# Nanobody substitutions against a Campylobacterales toxin

A strand tyrosine, with a flat ring that several side chains can share, was the landmark of this site on a toxin from Campylobacterales. The binder was a 117-residue nanobody. All structures were predicted, and every change in binding came from computational assessment of those interfaces, not from experiment.

Target sequence: MITYGKEKNELLKQSRGIGFEEIIAAIDAGKVLDVYDHPDQVNYSGQKIYVVEALEYVYLIPFICNEEGIFLKTIIPSRKAKKIYKGDTNV

Starting nanobody: QVQLQESGGGLVQAGGSLRLSCAASGSDIIFLYEGWYRQAPGKQRELVAVIIEEDTSYADSVKGRFTISRDNAKNTVYLQMDSLRPEDTAVYYCNAFYSRGGGVDYWGQGTQVTVSS

The predicted pose of the binder on its target:
Amino acid sequence: MITYGKEKNELLKQSRGIGFEEIIAAIDAGKVLDVYDHPDQVNYSGQKIYVVEALEYVYLIPFICNEEGIFLKTIIPSRKAKKIYKGDTNV
Amino acid sequence: QVQLQESGGGLVQAGGSLRLSCAASGSDIIFLYEGWYRQAPGKQRELVAVIIEEDTSYADSVKGRFTISRDNAKNTVYLQMDSLRPEDTAVYYCNAFYSRGGGVDYWGQGTQVTVSS
């Protein structure tokens, strides 16, 4: 079960043109390129970050994994991640 | 041979300010995030601040006083430290993370910050 904050999703759609629906579709399609622990485990204990390819770009998706499933926190567009995982291919 | 080099440390009176810099050299490696850590005498190294793209986070003890930022053109990360307190005295370390290959953390050698009362 993958969930997210409804209000956060609307803000992301308005500000970034992408919402969690597109991220979830990409995850279901096997487009998770990597995953690692959030570097700030004091403020974000147990939080991890997906590296997700969606809409011809790469995003970092902080999330919490608990007994109820995965809760997505936000969507961070990442030029650095695109270069690391997809290479410098005519951006 | 990636190297991280801190600069900007020194002695300052309480209430003062310092700006630390961390420059990466020796490779075109792209870091997914960068951060600052510190280690005071007799204590374990602790996270001070981290930056992931436009997102920043801070230890509670420095929120509102310290600001992490990045200049992508100079490949340099900064830590602006304002309203310094004696308890901020520590060696400050720059950290950068490369996420491929299971993840590799790179560290600078550290720069001493001493805040006198």
């Amino acid at each position: 079960m993958i969930t997210y904050g409804k209000e956060k999703n609307e803000l992301l759609k308005q500000s970034r043109g992408i919402g969690f629906e597109e991220i979830i579709a990409a995850i279901d399609a096997g487009k998770v390129l990597d995953v690692y622990d959030h570097p700030d485990q004091v403020n974000y204990s147990g939080q991890k970050i997906y590296v997700v390819e969606a809409l011809e770009y790469v995003y970092l998706i902080p999330f919490i994994c608990n007994e109820e499933g995965i809760f997505l926190k936000t969507i961070i567009p990442s030029r650095k991640a695109k270069k690391i995982y997809k290479g410098d291919t005519n951006v | 041979q990636v190297q991280l080099q801190e600069s900007g440390g020194g002695l300052v009176q309480a209430g003062g300010s310092l700006r630390l810099s961390c420059a990466a050299s020796g490779s075109d490696i792209i870091f997914l995030y960068e951060g600052w850590y510190r280690q005071a005498p007799g204590k374990q190294r602790e996270l001070v601040a981290v930056i992931i793209e436009e997102d920043t986070s801070y230890a509670d003890s420095v929120k509102g006083r310290f600001t992490i930022s990045r200049d992508n053109a100079k490949n340099t990360v900064y830590l602006q430290m304002d309203s310094l307190r004696p308890e901020d005295t520590a060696v400050y370390y720059c950290n950068a993370f490369y996420s491929r290959g299971g993840g590799v953390d790179y560290w600078g050698q550290g720069t001493q910050v001493t805040v006198s009362s």

Numbering runs sequentially along each chain, without an antibody scheme. The toxin's landmark, Tyr36, initially met nanobody Leu32 and Tyr33 in CDR1 and Phe97 and Ser99 in CDR3. CDR2 lay against the toxin loops bearing Pro39 and Ile76, while CDR1 and CDR3 reached the helix from Lys80 to Tyr85.

Each design was made from, and compared with, the best so far, called the template. All substitutions were in the nanobody.

## 1. L32E and Y58T

With L32E and Y58T, the modelled interface deteriorated sharply, and no reliable pose emerged. Leu32 had nestled among toxin Tyr36, Leu60, Ala81 and Ile84, probably a costly place to bury a carboxylate. Tyr58 in CDR2 had bonded to toxin Asn43 through its backbone, which threonine could in principle also do.

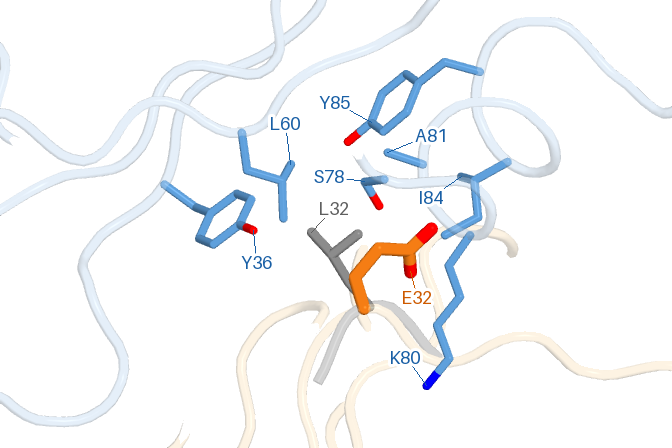
L32E laid onto the template's pose near toxin Tyr36, Leu60 and Ile84, with the old side chain gray, the new one orange and target residues blue. Throughout, dashed lines are the polar contacts of just the one model drawn; only those that persist from model to model count as bonds in the text.

## 2. E54D and S99K

E54D and S99K were predicted to impair binding. CDR2 position 54 made no lasting contact with either acid. Lys99 gained a salt bridge to toxin Asp34 but gave up serine's contact with Tyr36 and hydrogen bond to Tyr85. Nanobody Leu32 also left toxin Leu60, and Arg100 left Tyr85. The new ion pair apparently did not repay these losses.

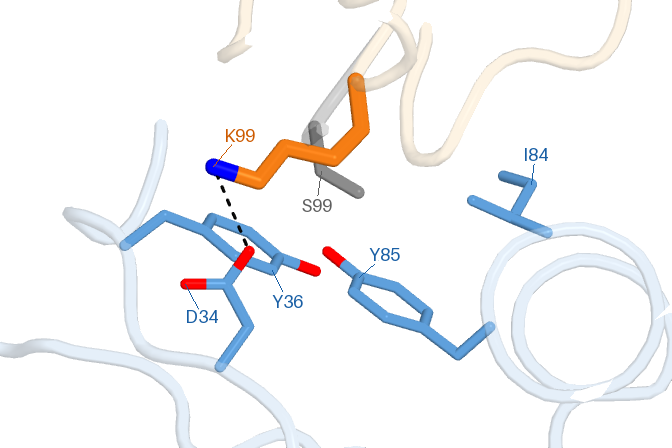
S99K beside toxin Asp34, Tyr36 and Tyr85.

## 3. E53L and S99R

The predicted effect of E53L with S99R was strongly negative. In CDR2, Glu53 had hydrogen-bonded to toxin Ser78 and the Lys80 backbone, which leucine's side chain cannot do; it rested against Leu60 and Lys80 instead. Arg99 paired with toxin Asp34, but the pose shifted, and nanobody Leu32 lost Leu60, Ala81 and Ile84. That loss of nonpolar contact may have outweighed the gains, including a bond from nanobody Glu54 to Ser78.

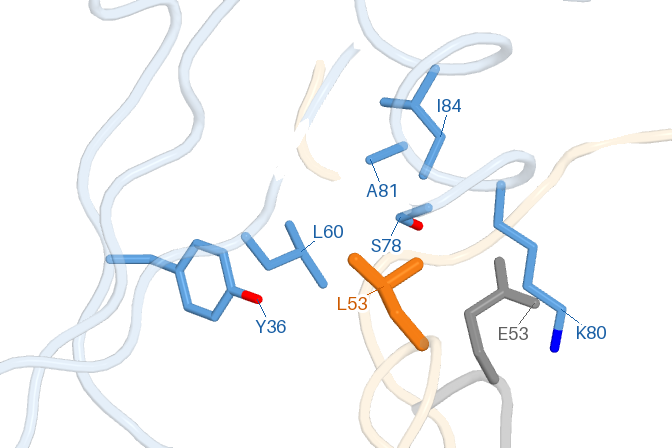
E53L near toxin Leu60, Ser78 and Lys80, with the old binder laid onto the new pose.

## 4. I30T and Y98E

I30T and Y98E were predicted to impair binding severely, leaving the pose uncertain. Ile30 in CDR1 had leaned on toxin Lys80, Lys83 and Ile84, while Tyr98 in CDR3 only grazed Ile84. Both replacements put more polar groups beside that isoleucine, but this design could not separate their effects.

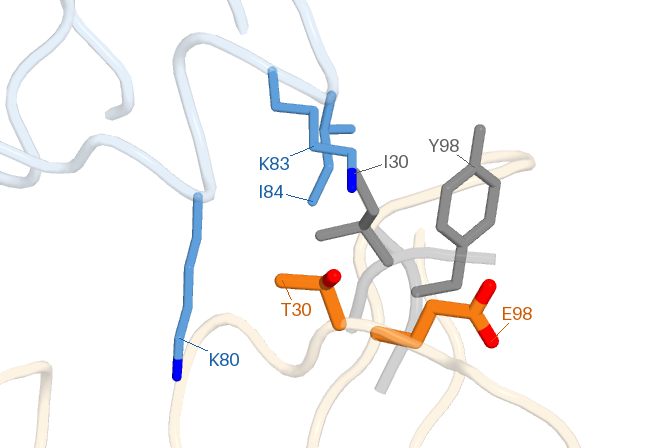
I30T and Y98E near toxin Lys80, Lys83 and Ile84.

## 5. L32E and S57F

Pairing L32E with S57F made the modelled interface deteriorate badly, with no dependable placement. Glutamate again replaced the leucine in the toxin's hydrophobic patch, and phenylalanine removed the CDR2 hydroxyl that had bonded to toxin Asp40. The repeat cast suspicion on Glu32 without isolating it.

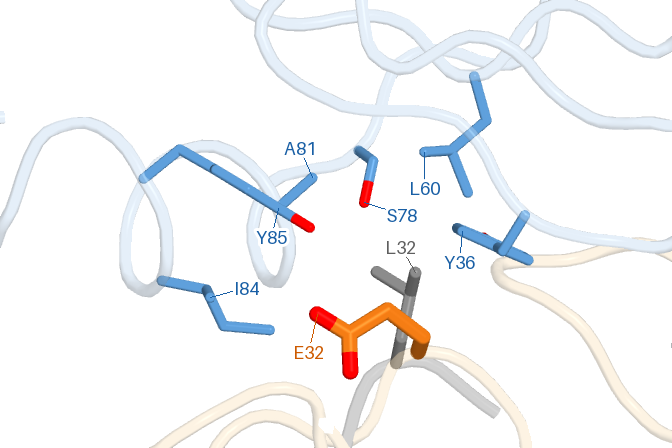
L32E laid onto the template's pose among toxin Tyr36, Leu60, Ala81 and Ile84.

## 6. I30E and S57H

For I30E with S57H, the predicted effect was heavily negative, and the binder found no settled position. Glutamate might have suited toxin Lys80 and Lys83, but Ile30 had also covered the nonpolar Ile84. Histidine can donate a hydrogen bond, yet its ring may not have fitted where the small Ser57 met toxin Asp40.

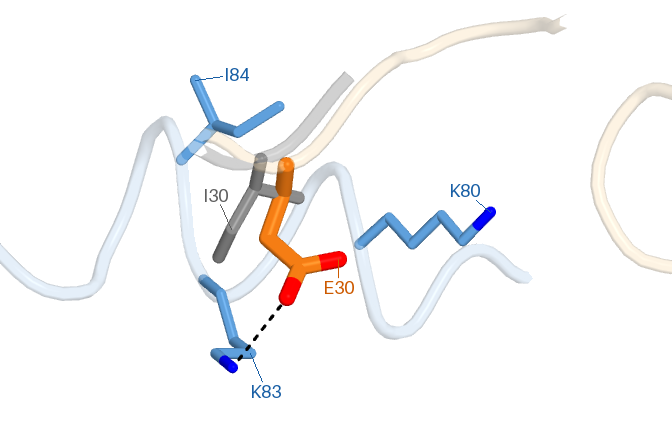
I30E beside toxin Lys80, Lys83 and Ile84.

## 7. L32Y and F97S

L32Y and F97S caused a steep deterioration of the modelled interface, and no trustworthy pose remained. Both original side chains had touched toxin Tyr36. Tyrosine may have crowded the space leucine filled, while serine removed a ring that had covered part of Tyr36.

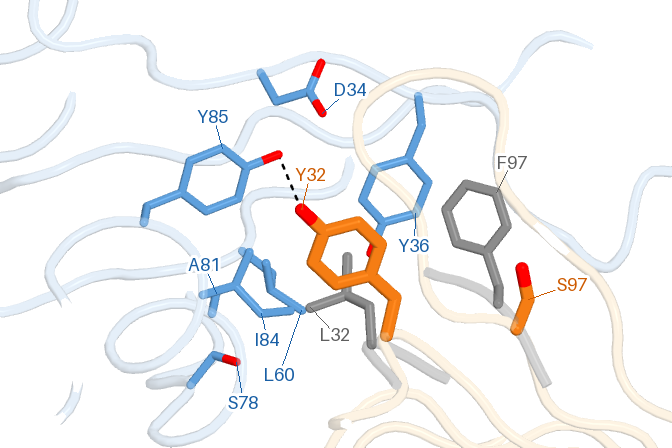
L32Y and F97S near toxin Tyr36, Leu60 and Ile84.

## 8. I52N and E53L

Together, I52N and E53L were predicted to impair binding greatly, and the complex could not be placed with confidence. The substitutions reversed the polarity of two CDR2 neighbours: an amide replaced the hydrocarbon against toxin Pro39, and a hydrocarbon replaced the acid bonded to Ser78. Either mismatch could have contributed.

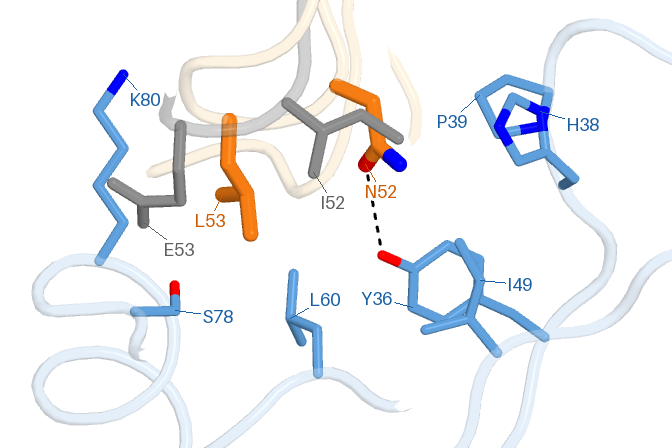
I52N and E53L near toxin Pro39, Ser78 and Lys80.

## 9. L32V and I52L

L32V with I52L had a large negative predicted effect and gave no reliable pose, although both positions stayed aliphatic. Valine may have been too short for the patch between toxin Tyr36 and Ile84, and leucine branches differently from the isoleucine that had met Pro39. Hydrophobicity alone was evidently insufficient at one or both positions.

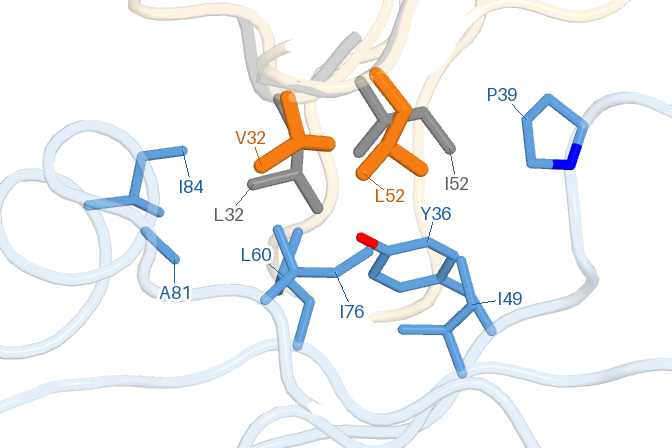
L32V and I52L near toxin Tyr36, Pro39 and Ile84.

## 10. F31I, I52L, Y58F and A59Q

The modelled interface deteriorated markedly with F31I, I52L, Y58F and A59Q, leaving the pose unresolved. Phe31 in CDR1 had only brushed toxin Lys80 and Ile84, and Ala59 in CDR2 was similarly marginal at Asn43. Tyr58's bond needed only its backbone. The recurring I52L, beside toxin Pro39, was a suspect, but the old contacts did not settle the cause.

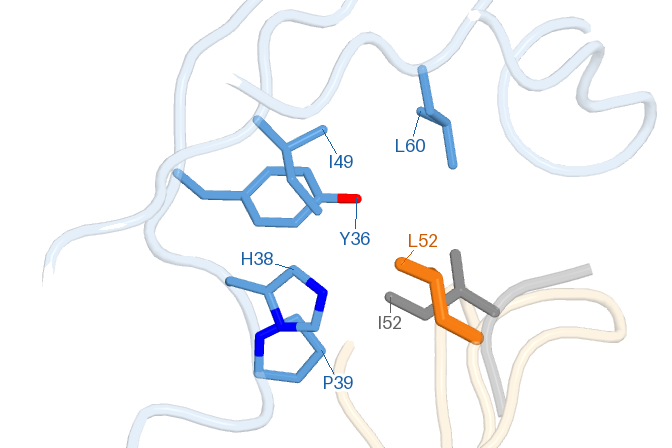
I52L near toxin Tyr36, His38 and Pro39.

## 11. L32F, E34R, E53D and A59I

L32F, E34R, E53D and A59I were predicted to impair binding drastically, with no convincing pose. E34R turned CDR1's salt-bridge partner for toxin Lys80 into a like charge. Aspartate shortened position 53's reach toward toxin Ser78, and phenylalanine added bulk at the hydrophobic patch. Any of these could have mattered, as could the larger residue at the peripheral position 59.

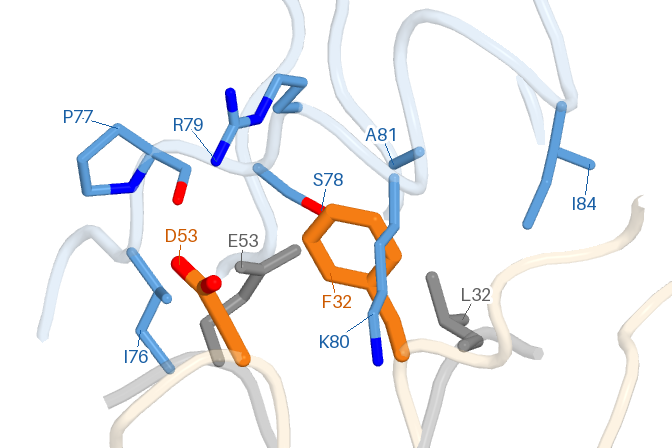
L32F and E53D laid onto the template's pose near toxin Ser78, Lys80 and Ile84.

## 12. I30T and G101Y

With I30T and G101Y, the modelled interface improved, and this design became the template. Thr30 kept contact with toxin Lys80 and Ile84 and added a hydrogen bond to Lys83. In CDR3, where Gly101 had made no lasting contact, Tyr101 bonded through its backbone to toxin Asp34. Nanobody Ser99 traded its Tyr36 contact and its earlier Tyr85 bond for a bond to Asp34 and a backbone bond to Tyr85, while Leu32 lost toxin Leu60.

The added polar contacts may explain the gain. Threonine's tolerance here also pointed toward Y98E as the problem in design 4.

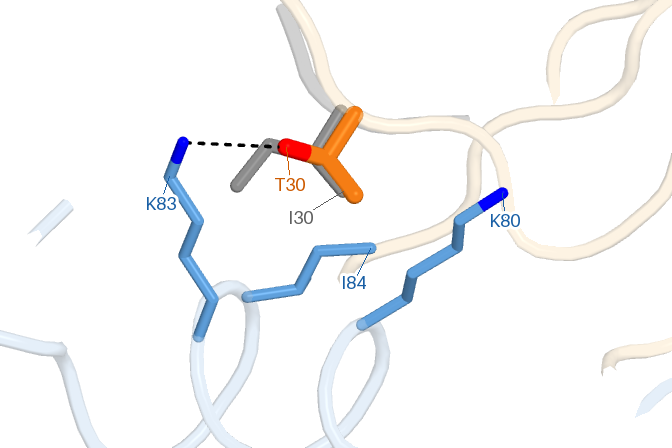
I30T beside toxin Lys80, Lys83 and Ile84.

## 13. I52E and Y101G

The predicted effect of I52E and Y101G was sharply negative, and the pose became unreliable. Glutamate brought a charge to the nonpolar contact with toxin Pro39, while glycine removed the tyrosine whose backbone had bonded to Asp34. The starting nanobody had docked with Gly101, making Glu52 the likelier cause.

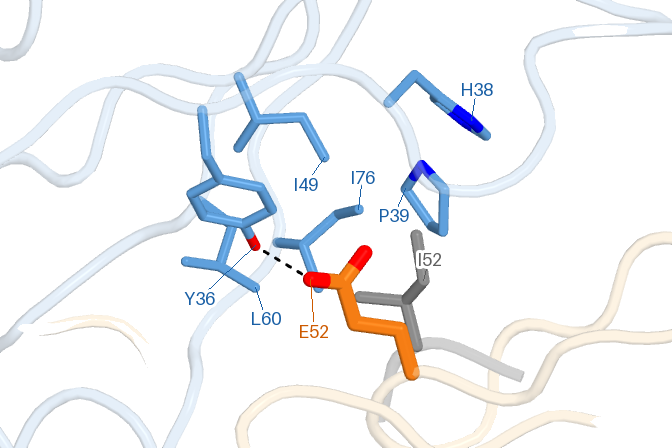
I52E near toxin Tyr36, His38 and Pro39.

## 14. Y58F and F97Y

Y58F and F97Y left the modelled interface about as good as before, so the template was kept. Phe58 preserved the backbone bond to toxin Asn43, and Tyr97 still lay against Tyr36. Neither contact appeared to depend on a ring hydroxyl.

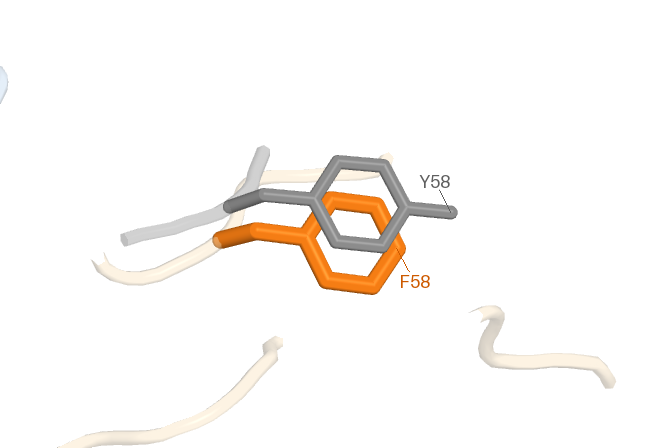
Y58F, with no toxin residue close enough to be drawn.

## 15. D28N, D55L, Y98R and R100S

D28N, D55L, Y98R and R100S were predicted to improve binding, and all were carried forward. In CDR3, Ser100 gave up arginine's contacts with toxin Ile84 and Tyr85 but bonded to Asp34 through both side chain and backbone. Arg98 stayed against Ile84, as tyrosine had. In CDR2, Leu55 offered a nonpolar partner to toxin Ile76, surrendering the salt bridge that Asp55 made to Arg16 in the template. CDR1 position 28 lost its faint touch on toxin Lys83.

Elsewhere, nanobody Leu32 gained toxin Tyr85 and Ile52 gained His38, while Glu34 and Glu53 lost their bonds to Lys80 and Ser99 its bond to Asp34. Closer nonpolar contact and Ser100's bonds plausibly compensated, though no substitution could be credited alone.

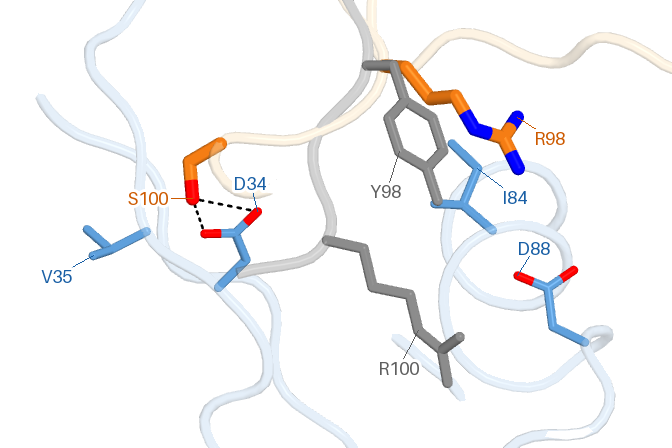
R100S and Y98R near toxin Asp34 and Ile84, with the old binder laid onto the new pose.

## 16. I52M, S99T, S100R and Y101G

The predicted effect of I52M, S99T, S100R and Y101G was roughly neutral, and the template stood. Met52 exchanged toxin His38 and Pro39 for Tyr36, Ile49 and Leu60. Thr99 bonded to toxin Asp34, which Arg100 and Gly101 now only skimmed, and the Tyr85 contacts at positions 99 and 101 disappeared. Methionine's flexible reach and threonine's bond may have offset those losses.

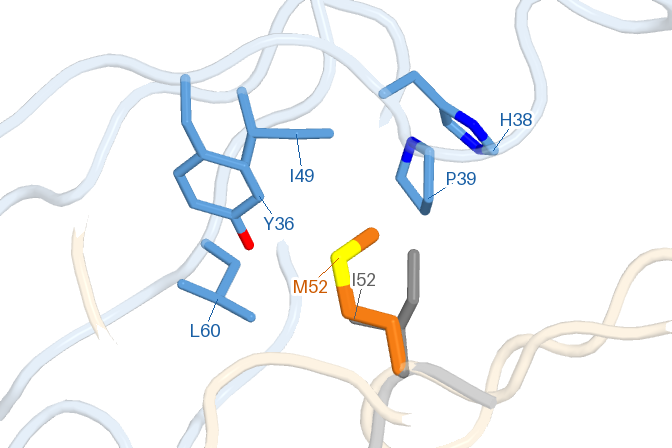
I52M among toxin Tyr36, Pro39, Ile49 and Leu60.

## 17. I29S and S99T

I29S and S99T were predicted to improve binding, and both were retained. CDR1 position 29 had no lasting toxin contact before or after, and Thr99 rested against toxin Tyr85 as serine had. The contacts did not explain the gain, though threonine's extra methyl group may have fitted the ring more snugly.

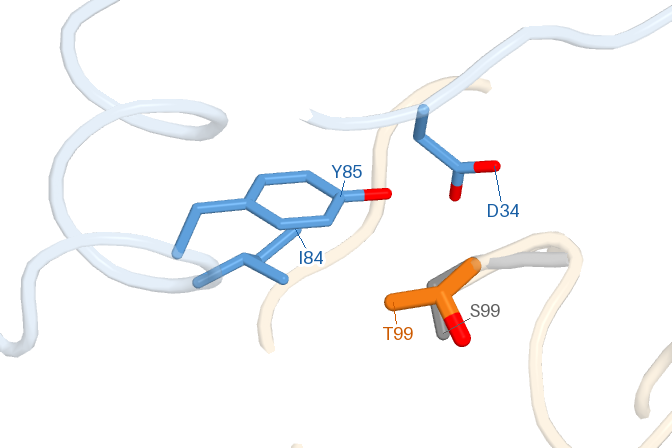
S99T near toxin Asp34, Ile84 and Tyr85.

## What the predictions favor

Design 17 was the best overall, with a confidently modelled interface and much better predicted binding than the start. It carried D28N, I29S, I30T, D55L, Y98R, S99T, R100S and G101Y.

Final nanobody: QVQLQESGGGLVQAGGSLRLSCAASGSNSTFLYEGWYRQAPGKQRELVAVIIEELTSYADSVKGRFTISRDNAKNTVYLQMDSLRPEDTAVYYCNAFRTSYGGVDYWGQGTQVTVSS

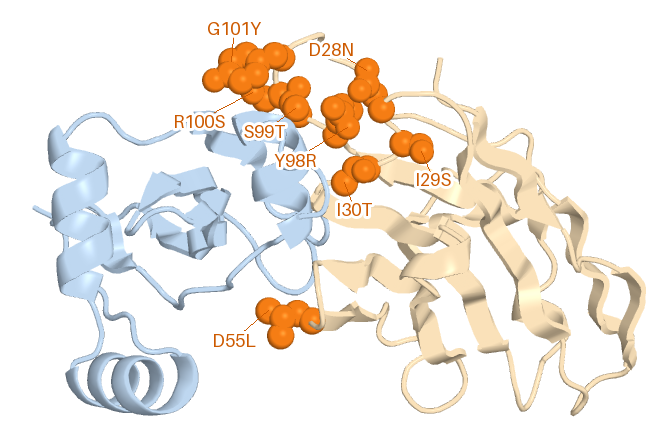
The final complex, with the target pale blue, the binder pale orange and side chains that differ from the start as orange spheres.

The predictions favored a nonpolar centre: nanobody Leu32 against toxin Tyr36, Ala81, Ile84 and Tyr85, with Tyr33 and an aromatic residue at 97 also covering Tyr36. Position 52 suited isoleucine beside toxin Pro39 and tolerated methionine in one combination, while Leu55 matched toxin Ile76.

Around that centre, they favored nanobody Glu53 bonding to toxin Ser78, Ser57 to Asp40, and the backbone of 58 to Asn43. Along the toxin helix, Thr30 and Arg98 both met Ile84. In CDR3, the preferred arrangement was small hydroxyl-bearing residues, Thr99 against toxin Tyr85 and Ser100 bonded to Asp34, followed by Tyr101 touching both.

The choices to avoid were replacements for Leu32, Glu53 or Ser57; asparagine, glutamate or leucine at 52; glutamate at 30 or 98; and long basic side chains at 99, despite their salt bridge to toxin Asp34. Every substitution was tested alongside others, so these preferences remain inferences from predicted combinations.